# Nanobody substitutions against a phage tail assembly protein

The target is a phage tail assembly protein, or possibly one domain of it: MTERTTETEITFMHPFHLKSLSEPLEAGTYRLVVDEELIEGLSFTAYRRVATHLELPAISVAMTRRQFLQVSSAEIDEALVRDAANMDAGAQ

The starting binder is a nanobody (VHH): EVQLVESGGGLVKPGGSLRLSCAASGFTDSINLMFWFRQAPGKEREFVSAISRGGSTLYADSVKGRFTISRDNAKNSLYLQMNSLRAEDTAVYYCVTRAQGIGGVDFYWGQGTLVTVSS

Computed backbone of the complex, before any changes:
Amino acid sequence: MTERTTETEITFMHPFHLKSLSEPLEAGTYRLVVDEELIEGLSFTAYRRVATHLELPAISVAMTRRQFLQVSSAEIDEALVRDAANMDAGAQ
Amino acid sequence: EVQLVESGGGLVKPGGSLRLSCAASGFTDSINLMFWFRQAPGKEREFVSAISRGGSTLYADSVKGRFTISRDNAKNSLYLQMNSLRAEDTAVYYCVTRAQGIGGVDFYWGQGTLVTVSS
């Protein structure tokens, strides 16, 4: 198999910003779609990431129209860390 | 069973250093964030530092430049190097993880390790 796509979930507990959008995105759980391709010429099977997309809107929002926003791993990581920094330690 | 075990706490003089460790085990979901929180006597828990799976970090202003967070993803271990310690750093330090599940996140807390900074 020369290419693969994996889908994972990522949750933001607060509205968050991405550089490519002028408006914040609402809190919620989103689908993160990672496309990879096989690295040729290795003695073992390995894949490299070629694209990452955040599916919009959040999963819980009715699916009238969905968009796939290309993002970098670093951008998502930074947004996730900012989202978590304001957490109440005892609220679960 | 999920477990977080902190170690490395103790008594140290102002200006001294300590290195805290946390071993995480029993997780079936990906741990996307690990944290250090602390709670001083009579105060609310406060954020100290966070690190993502990809290595992005954030620090509370009160510790920036003195504390360094790191993680070893292969061992699921979290560390906090604490330098230039001050009396106000005295607290119980907690290792915290945020694991991404289906439709949401779960938070797990360690039992804490006591750090006392005193002359």
């Amino acid at each position: 198999m020369t290419e693969r796509t994996t889908e994972t979930e990522i949750t933001f507990m607060h509205p968050f910003h991405l550089k490519s959008l002028s408006e914040p995105l609402e809190a919620g759980t989103y689908r993160l779609v990672v496309d990879e391709e096989l690295i040729e010429g290795l003695s073992f099977t390995a894949y490299r990431r070629v694209a990452t997309h955040l599916e919009l809107p959040a999963i819980s929002v009715a699916m009238t129209r969905r968009q796939f926003l290309q993002v970098s791993s670093a951008e998502i990581d930074e947004a996730l860390v900012r989202d978590a920094a304001n957490m109440d330690a005892g609220a679960q | 069973e999920v477990q977080l075990v902190e170690s490395g706490g103790g008594l140290v003089k102002p200006g001294g250093s300590l290195r805290l460790s946390c071993a995480a085990s029993g997780f079936t979901d990906s741990i996307n964030l690990m944290f250090w929180f602390r709670q001083a006597p009579g105060k609310e828990r406060e954020f100290v530092s966070a690190i993502s799976r990809g290595g992005s970090t954030l620090y509370a202003d009160s510790v920036k430049g003195r504390f360094t967070i790191s993680r070893d993803n292969a061992k699921n271990s979290l560390y906090l190097q604490m330098n230039s310690l001050r009396a106000e750093d005295t607290a119980v330090y907690y290792c915290v993880t945020r694991a991404q599940g289906i439709g949401g996140v779960d938070f797990y807390w360690g039992q804490g390790t006591l750090v006392t900074v005193s002359s």

All structures and binding outcomes here are computed predictions, not measurements. Residues are numbered sequentially along each chain rather than by an antibody scheme, and belong to the nanobody unless assigned to the target.

The site combines target strand residues Glu9 to Phe12 and Thr29 with a helical face running from target Ala74 to Ala85. That face mixes nonpolar side chains (target Leu80, Val81, Ala84) with acidic ones (target Asp77, Glu78, Asp83), while target Met13 and Met87 lie in adjoining loops. Of the nanobody's three binding loops, CDR1 and CDR2 face the helix, and CDR3 reaches both helix and strands. Each mutant is made from, and compared with, the reference: the best design so far.

1. The mutant p.Ser52Asn/p.Phe107Leu is a much poorer predicted binder than the starting design. In the reference, Ser52 of CDR2 hydrogen-bonds to target Asp77, and Phe107 of CDR3 rests against target Met13 and Met87. Asparagine may be too long to keep that bond, and leucine offers less surface than a ring. The mutant cannot be placed reliably on the target, however, and the two effects cannot be separated.

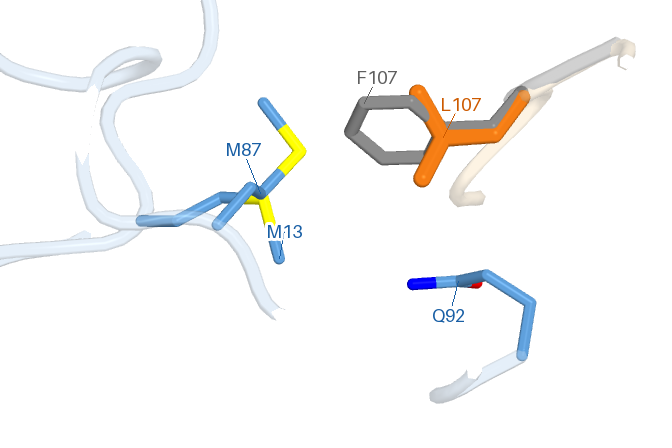
The p.Phe107Leu substitution is overlaid on the reference pose, with the old side chain gray, the new one orange, and target Met13, Met87 and Gln92 blue. In every panel, a dashed line is a polar contact in that particular model; the text goes by what most predictions agree on, which may be fewer bonds.

2. Together, p.Arg98Phe/p.Gln100His are predicted to destabilize the complex severely. In CDR3, Arg98 forms a salt bridge with target Asp83 and a hydrogen bond to the backbone of target Thr11. Gln100 lies along target Glu9 and Ile10 and bonds to both backbone and side chain of target Thr11. No dependable pose emerges for the mutant, plausibly because phenylalanine cannot supply arginine's polar interactions and histidine presents its polar atoms differently from glutamine.

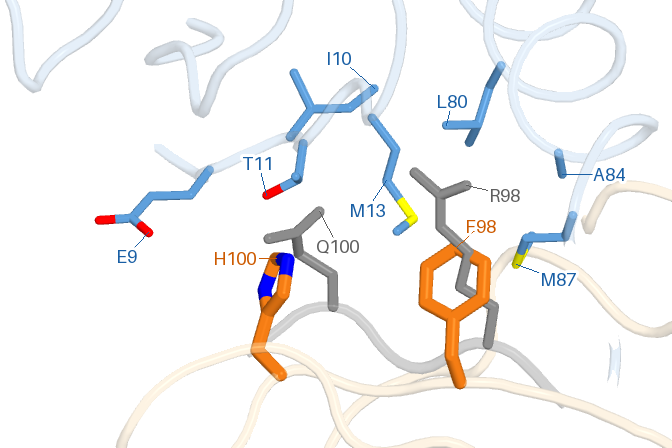
The pair p.Arg98Phe/p.Gln100His is overlaid on the reference pose near target Glu9, Ile10, Thr11 and Leu80.

3. With p.Leu33Asn/p.Gly103Arg, the nanobody is a far poorer predicted binder. Leu33 of CDR1 normally covers target Leu80 and Val81, while the backbone of Gly103 in CDR3 hydrogen-bonds to target Glu9 and Thr29. The new contacts are uncertain. Either a polar amide on a hydrophobic patch or a bulky arginine beside the strands could be responsible.

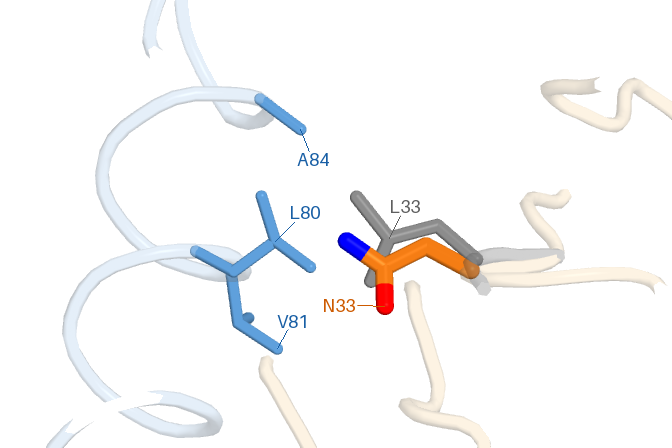
The p.Leu33Asn substitution is superimposed on the reference pose beside target Leu80, Val81 and Ala84.

4. On its own, p.Gly103Ala is predicted to destabilize the complex. The mutant's placement is too uncertain to tell whether the backbone bonds to target Glu9 and Thr29 survive. Since alanine adds only a methyl group, the position probably depends on glycine's small size or its access to unusual backbone angles.

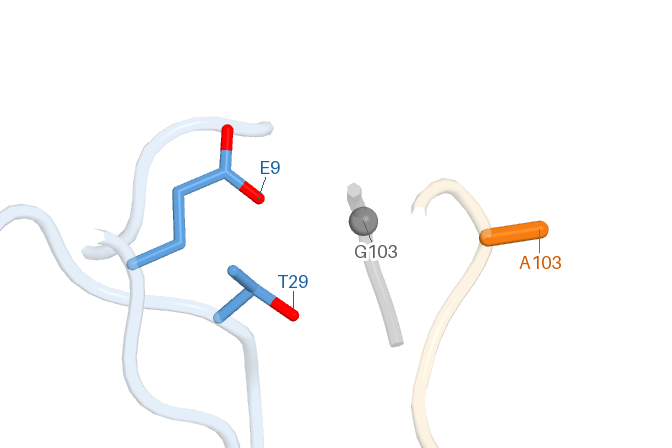
The p.Gly103Ala substitution is overlaid on the reference pose with target Glu9 and Thr29.

5. The mutant p.Ala50Leu/p.Val105Lys is a poorer predicted binder. Ala50 of CDR2 only grazes target Val81, and Val105 of CDR3 sits against target Thr11. Leucine might crowd the helix, and a flexible, charged lysine might pack less neatly than valine, but without a trustworthy pose both ideas remain conjecture.

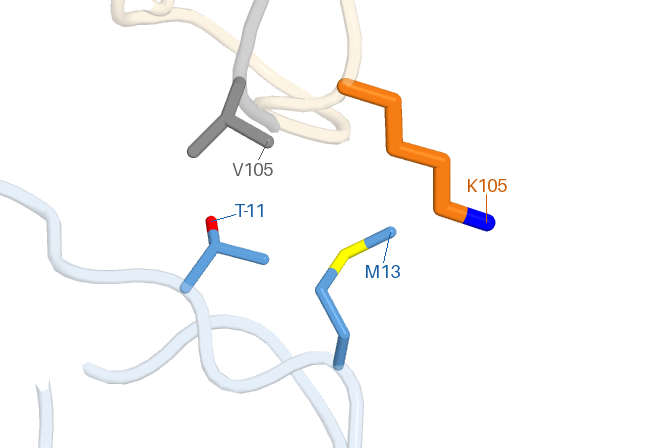
The p.Val105Lys substitution appears beside target Thr11 and Met13.

6. Introducing p.Gly101Pro is predicted to destabilize the complex. Gly101 makes only marginal contact with target Glu9, and the mutant has no well-defined pose, so contacts do not explain the result. Proline restricts the backbone and removes its amide hydrogen, which may distort CDR3.

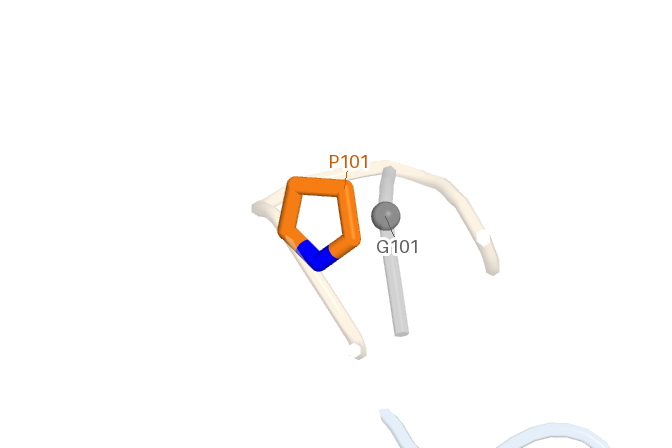
The p.Gly101Pro substitution is shown with no target residue near enough to draw.

7. The single mutant p.Gln100Val is a much poorer predicted binder. Its contacts cannot be assigned with confidence, but valine's short, nonpolar side chain cannot reproduce glutamine's hydrogen bonds to target Thr11. This result isolates Gln100 as important, probably for both those bonds and its reach along target Glu9 and Ile10.

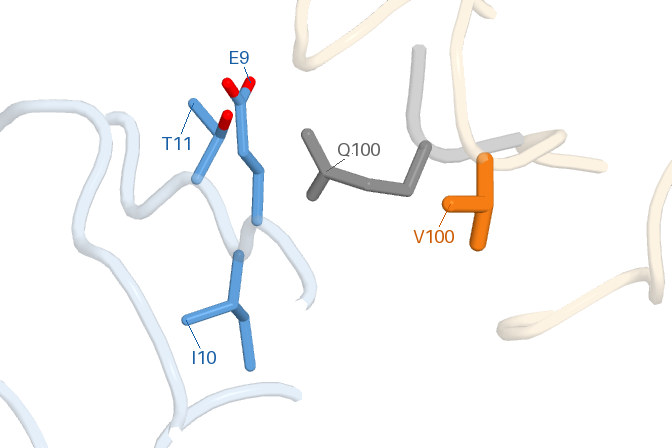
The p.Gln100Val substitution is superimposed on the reference pose by target Glu9, Ile10 and Thr11.

8. The combination p.Arg98Ser/p.Gly103Asp is predicted to destabilize the complex greatly, and yields no reliable pose. Serine is uncharged and probably too short to link target Thr11 and Asp83 as Arg98 does. Aspartate replaces a sensitive glycine and could also repel target Glu9. The starting design is still the reference.

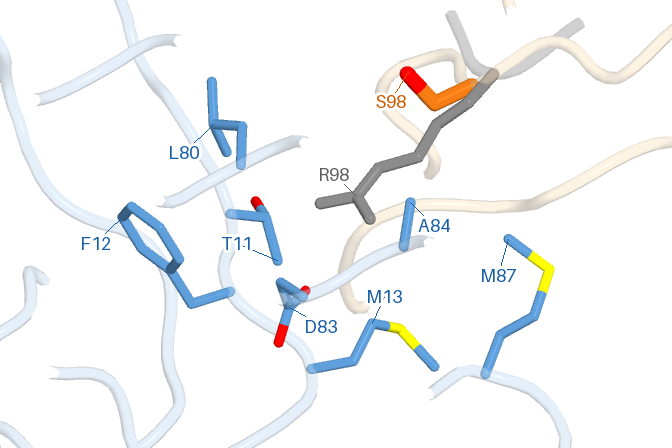
The p.Arg98Ser substitution is shown among target residues including Thr11, Leu80, Asp83 and Ala84.

9. The mutant p.Leu33Val is a better predicted binder and becomes the reference. Where leucine contacts target Leu80 and Val81, valine contacts target Leu80 and Ala84, and Gln100 gains packing against target Thr11. A smaller side chain that remains hydrophobic may let the nanobody settle more snugly across helix and strand.

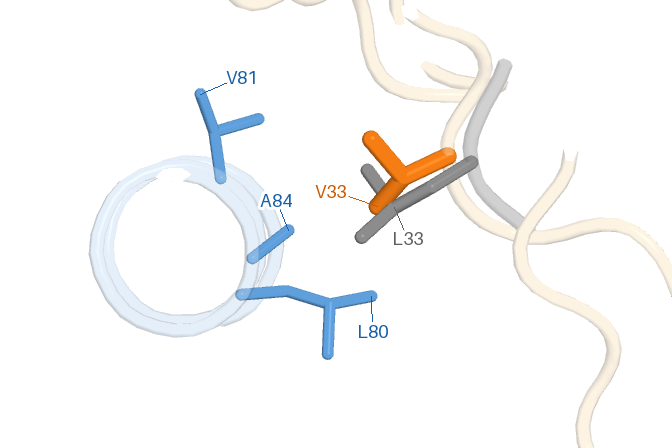
The p.Leu33Val substitution faces target Leu80, Val81 and Ala84.

10. Adding p.Ser56Val/p.Phe107Tyr is predicted to stabilize the complex, and both substitutions are carried forward. Val56 in CDR2 lies against target Asp77 and Glu78, as serine does, and nearby Leu58 gains contact with target Arg82. Tyr107 keeps target Met87 but loses target Met13. Valine may cover the carbon portions of the acidic side chains better, although neither substitution can be credited alone.

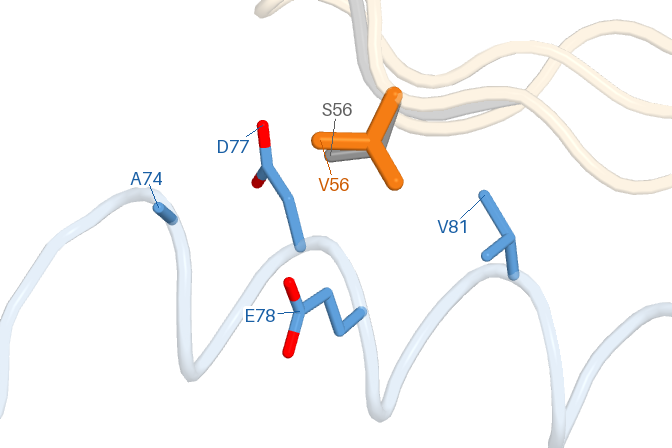
The p.Ser56Val substitution is drawn with target Ala74, Asp77, Glu78 and Val81.

11. With p.Phe35Lys/p.Arg98Tyr, the design is a far poorer predicted binder. Lys35 retains phenylalanine's contact with target Ala84 and adds a hydrogen bond to its backbone. Tyr98 still bonds to the backbone of target Thr11, but loses the salt bridge to target Asp83 and packing against target Ala84. Although Tyr107 picks up target Met13, Asn32 leaves target Leu80, Gln100 loses its bond to the target Thr11 backbone, and Gly103 its bond to target Glu9. Removing arginine may loosen the whole network, though a charge at position 35 could contribute.

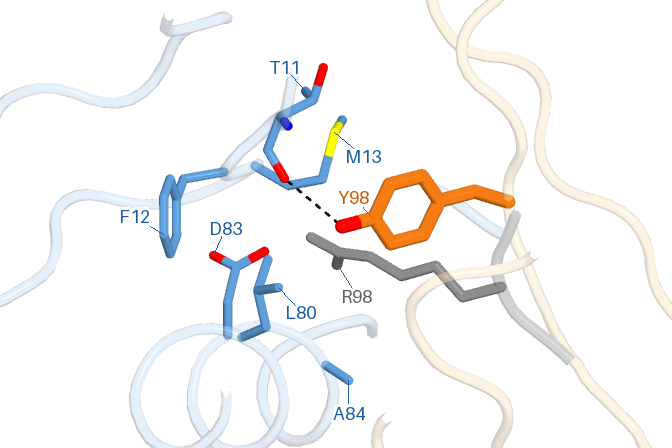
The p.Arg98Tyr substitution appears with target residues including Thr11, Asp83 and Ala84.

12. The substitution p.Gly101Lys leaves predicted binding about the same and is not kept. Like glycine, lysine merely brushes target Glu9, so the opposite charges bring no evident benefit. Tolerance of such a long side chain suggests that proline's cost here comes from its backbone constraints.

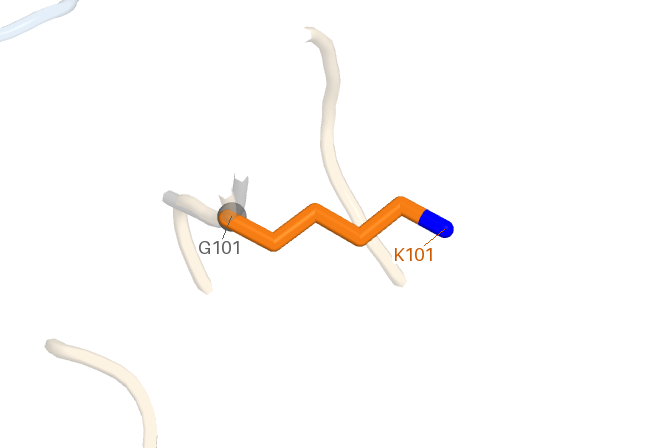
The p.Gly101Lys substitution is shown without target residues, none being close enough to include.

13. The pair p.Val33Phe/p.Gly103Asn is predicted to destabilize the complex strongly. Phe33 touches target Leu80 and Val81 but gives up target Ala84. Asn103 loses the backbone bonds to target Glu9 and Thr29 and finds no lasting replacement. Asn32 also parts from target Leu80, and Gln100 from target Glu9, suggesting that extra bulk at either position displaces its neighbours.

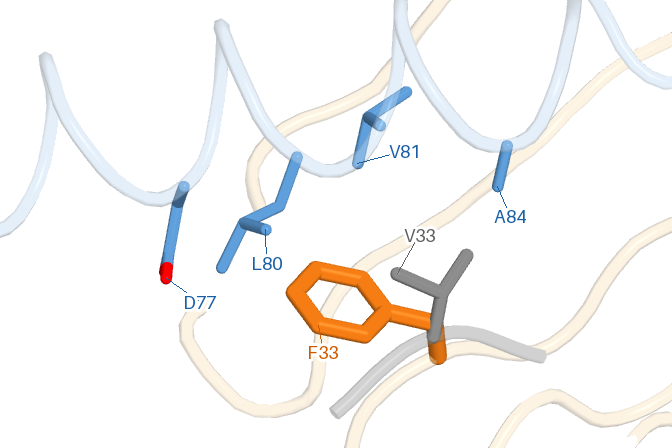
The p.Val33Phe substitution is drawn beside target Asp77, Leu80, Val81 and Ala84.

14. The mutant p.Phe35Val/p.Ile102Val is a better predicted binder and takes over as the reference. Phenylalanine's packing against target Ala84 dwindles to a light touch with Val35, while position 102 remains in only glancing contact with target Glu9. Elsewhere, Val96 gains contact with target Met87. Removing the ring may make room for that methionine, but the two substitutions are not tested separately.

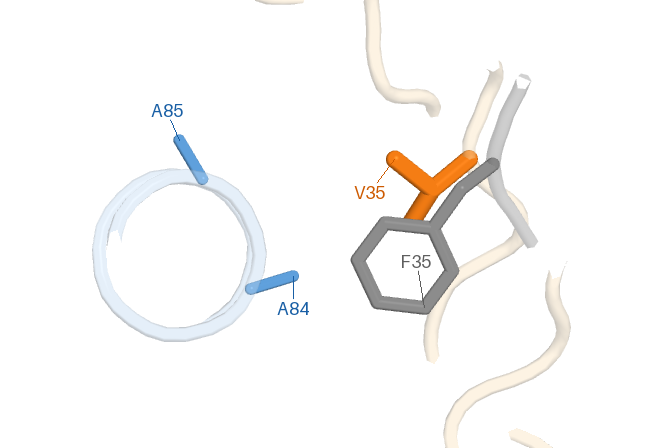
The p.Phe35Val substitution is shown near target Ala84 and Ala85.

15. Combining p.Asn32Trp/p.Gly54Lys gives a much poorer predicted binder. Trp32 contacts target Ile10 instead of target Leu80. Lys54 rests against target Ser73 and Asp77, but loses glycine's backbone hydrogen bond to the latter and brings a positive charge near target Arg49. Tyr107 gains target Met13, whereas Gln100 loses its packing against target Glu9 and Ile10 and its bond to the target Thr11 backbone. Crowding by tryptophan and repulsion of lysine are both plausible causes.

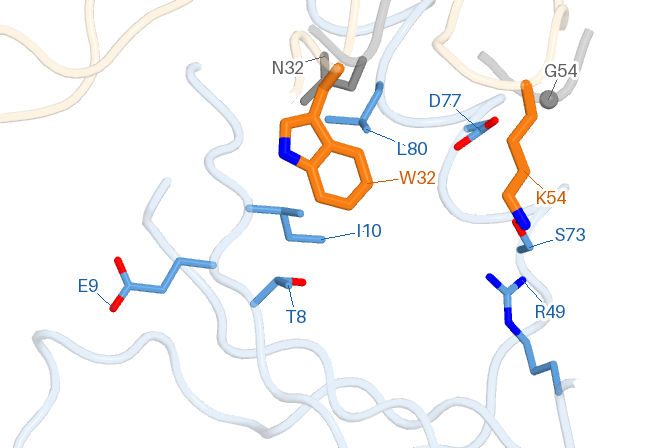
The pair p.Asn32Trp/p.Gly54Lys appears with target residues including Ile10, Arg49, Ser73, Asp77 and Leu80.

16. The substitutions p.Asn32Tyr/p.Tyr107Leu are predicted to destabilize the complex. The direct contacts offer little explanation: Tyr32 still meets target Leu80, and Leu107 keeps target Met87 while adding target Met13. The cost may be indirect, since Val33 loses a contact with target Val81 that is present in the current reference, and Trp109 separates from target Met87.

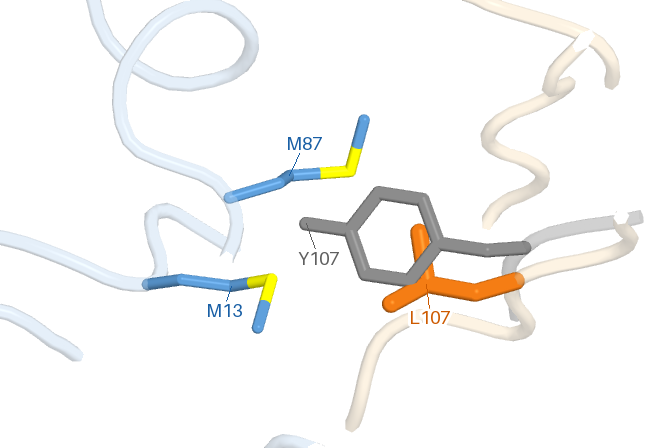
The p.Tyr107Leu substitution is drawn with target Met13 and Met87.

The best design overall is mutant 14, which carries p.Leu33Val/p.Phe35Val/p.Ser56Val/p.Ile102Val/p.Phe107Tyr. It is a far better predicted binder than the start, with a confidently modelled interface.

Its sequence is: EVQLVESGGGLVKPGGSLRLSCAASGFTDSINVMVWFRQAPGKEREFVSAISRGGVTLYADSVKGRFTISRDNAKNSLYLQMNSLRAEDTAVYYCVTRAQGVGGVDYYWGQGTLVTVSS

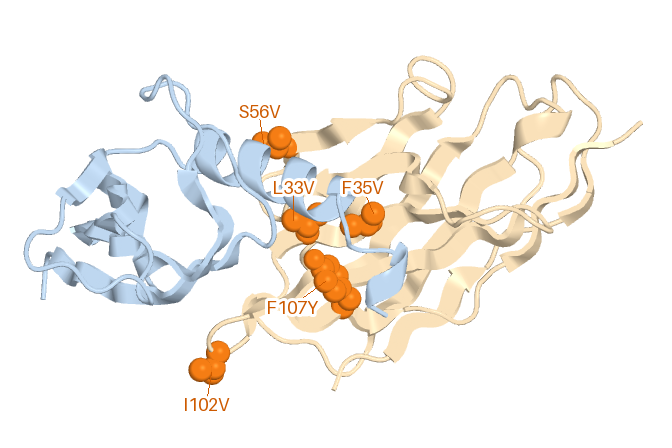
The final complex shows the target in pale blue and the nanobody in pale orange, with side chains that differ from the start as orange spheres.

Along the target's strands, the predictions favor precise polar contacts from CDR3. Gln100 supplies an amide for target Thr11, and Gly103 brings its backbone to target Glu9 and Thr29; single substitutions support both choices. Arg98 offers the length and charge to link target Thr11 with target Asp83, although its replacements are tested only in pairs.

Along the helix, the predictions favor keeping the small Ser52 and Gly54 for hydrogen bonds to target Asp77, and Asn32 beside target Leu80. They favor compact hydrophobic side chains, most clearly valine at 33 and, on paired evidence, at 35 and 56. In the best design, Leu58 covers target Val81 and Arg82, while Val96 and the aromatic Phe37, Tyr107 and Trp109 surround target Met87. The predictions argue against proline at 101, replacing Gly103, or giving up the polar groups at 98 and 100. More tentatively, they disfavor large rings at 32 and 33, leucine at 107, and positive charge near target Arg49.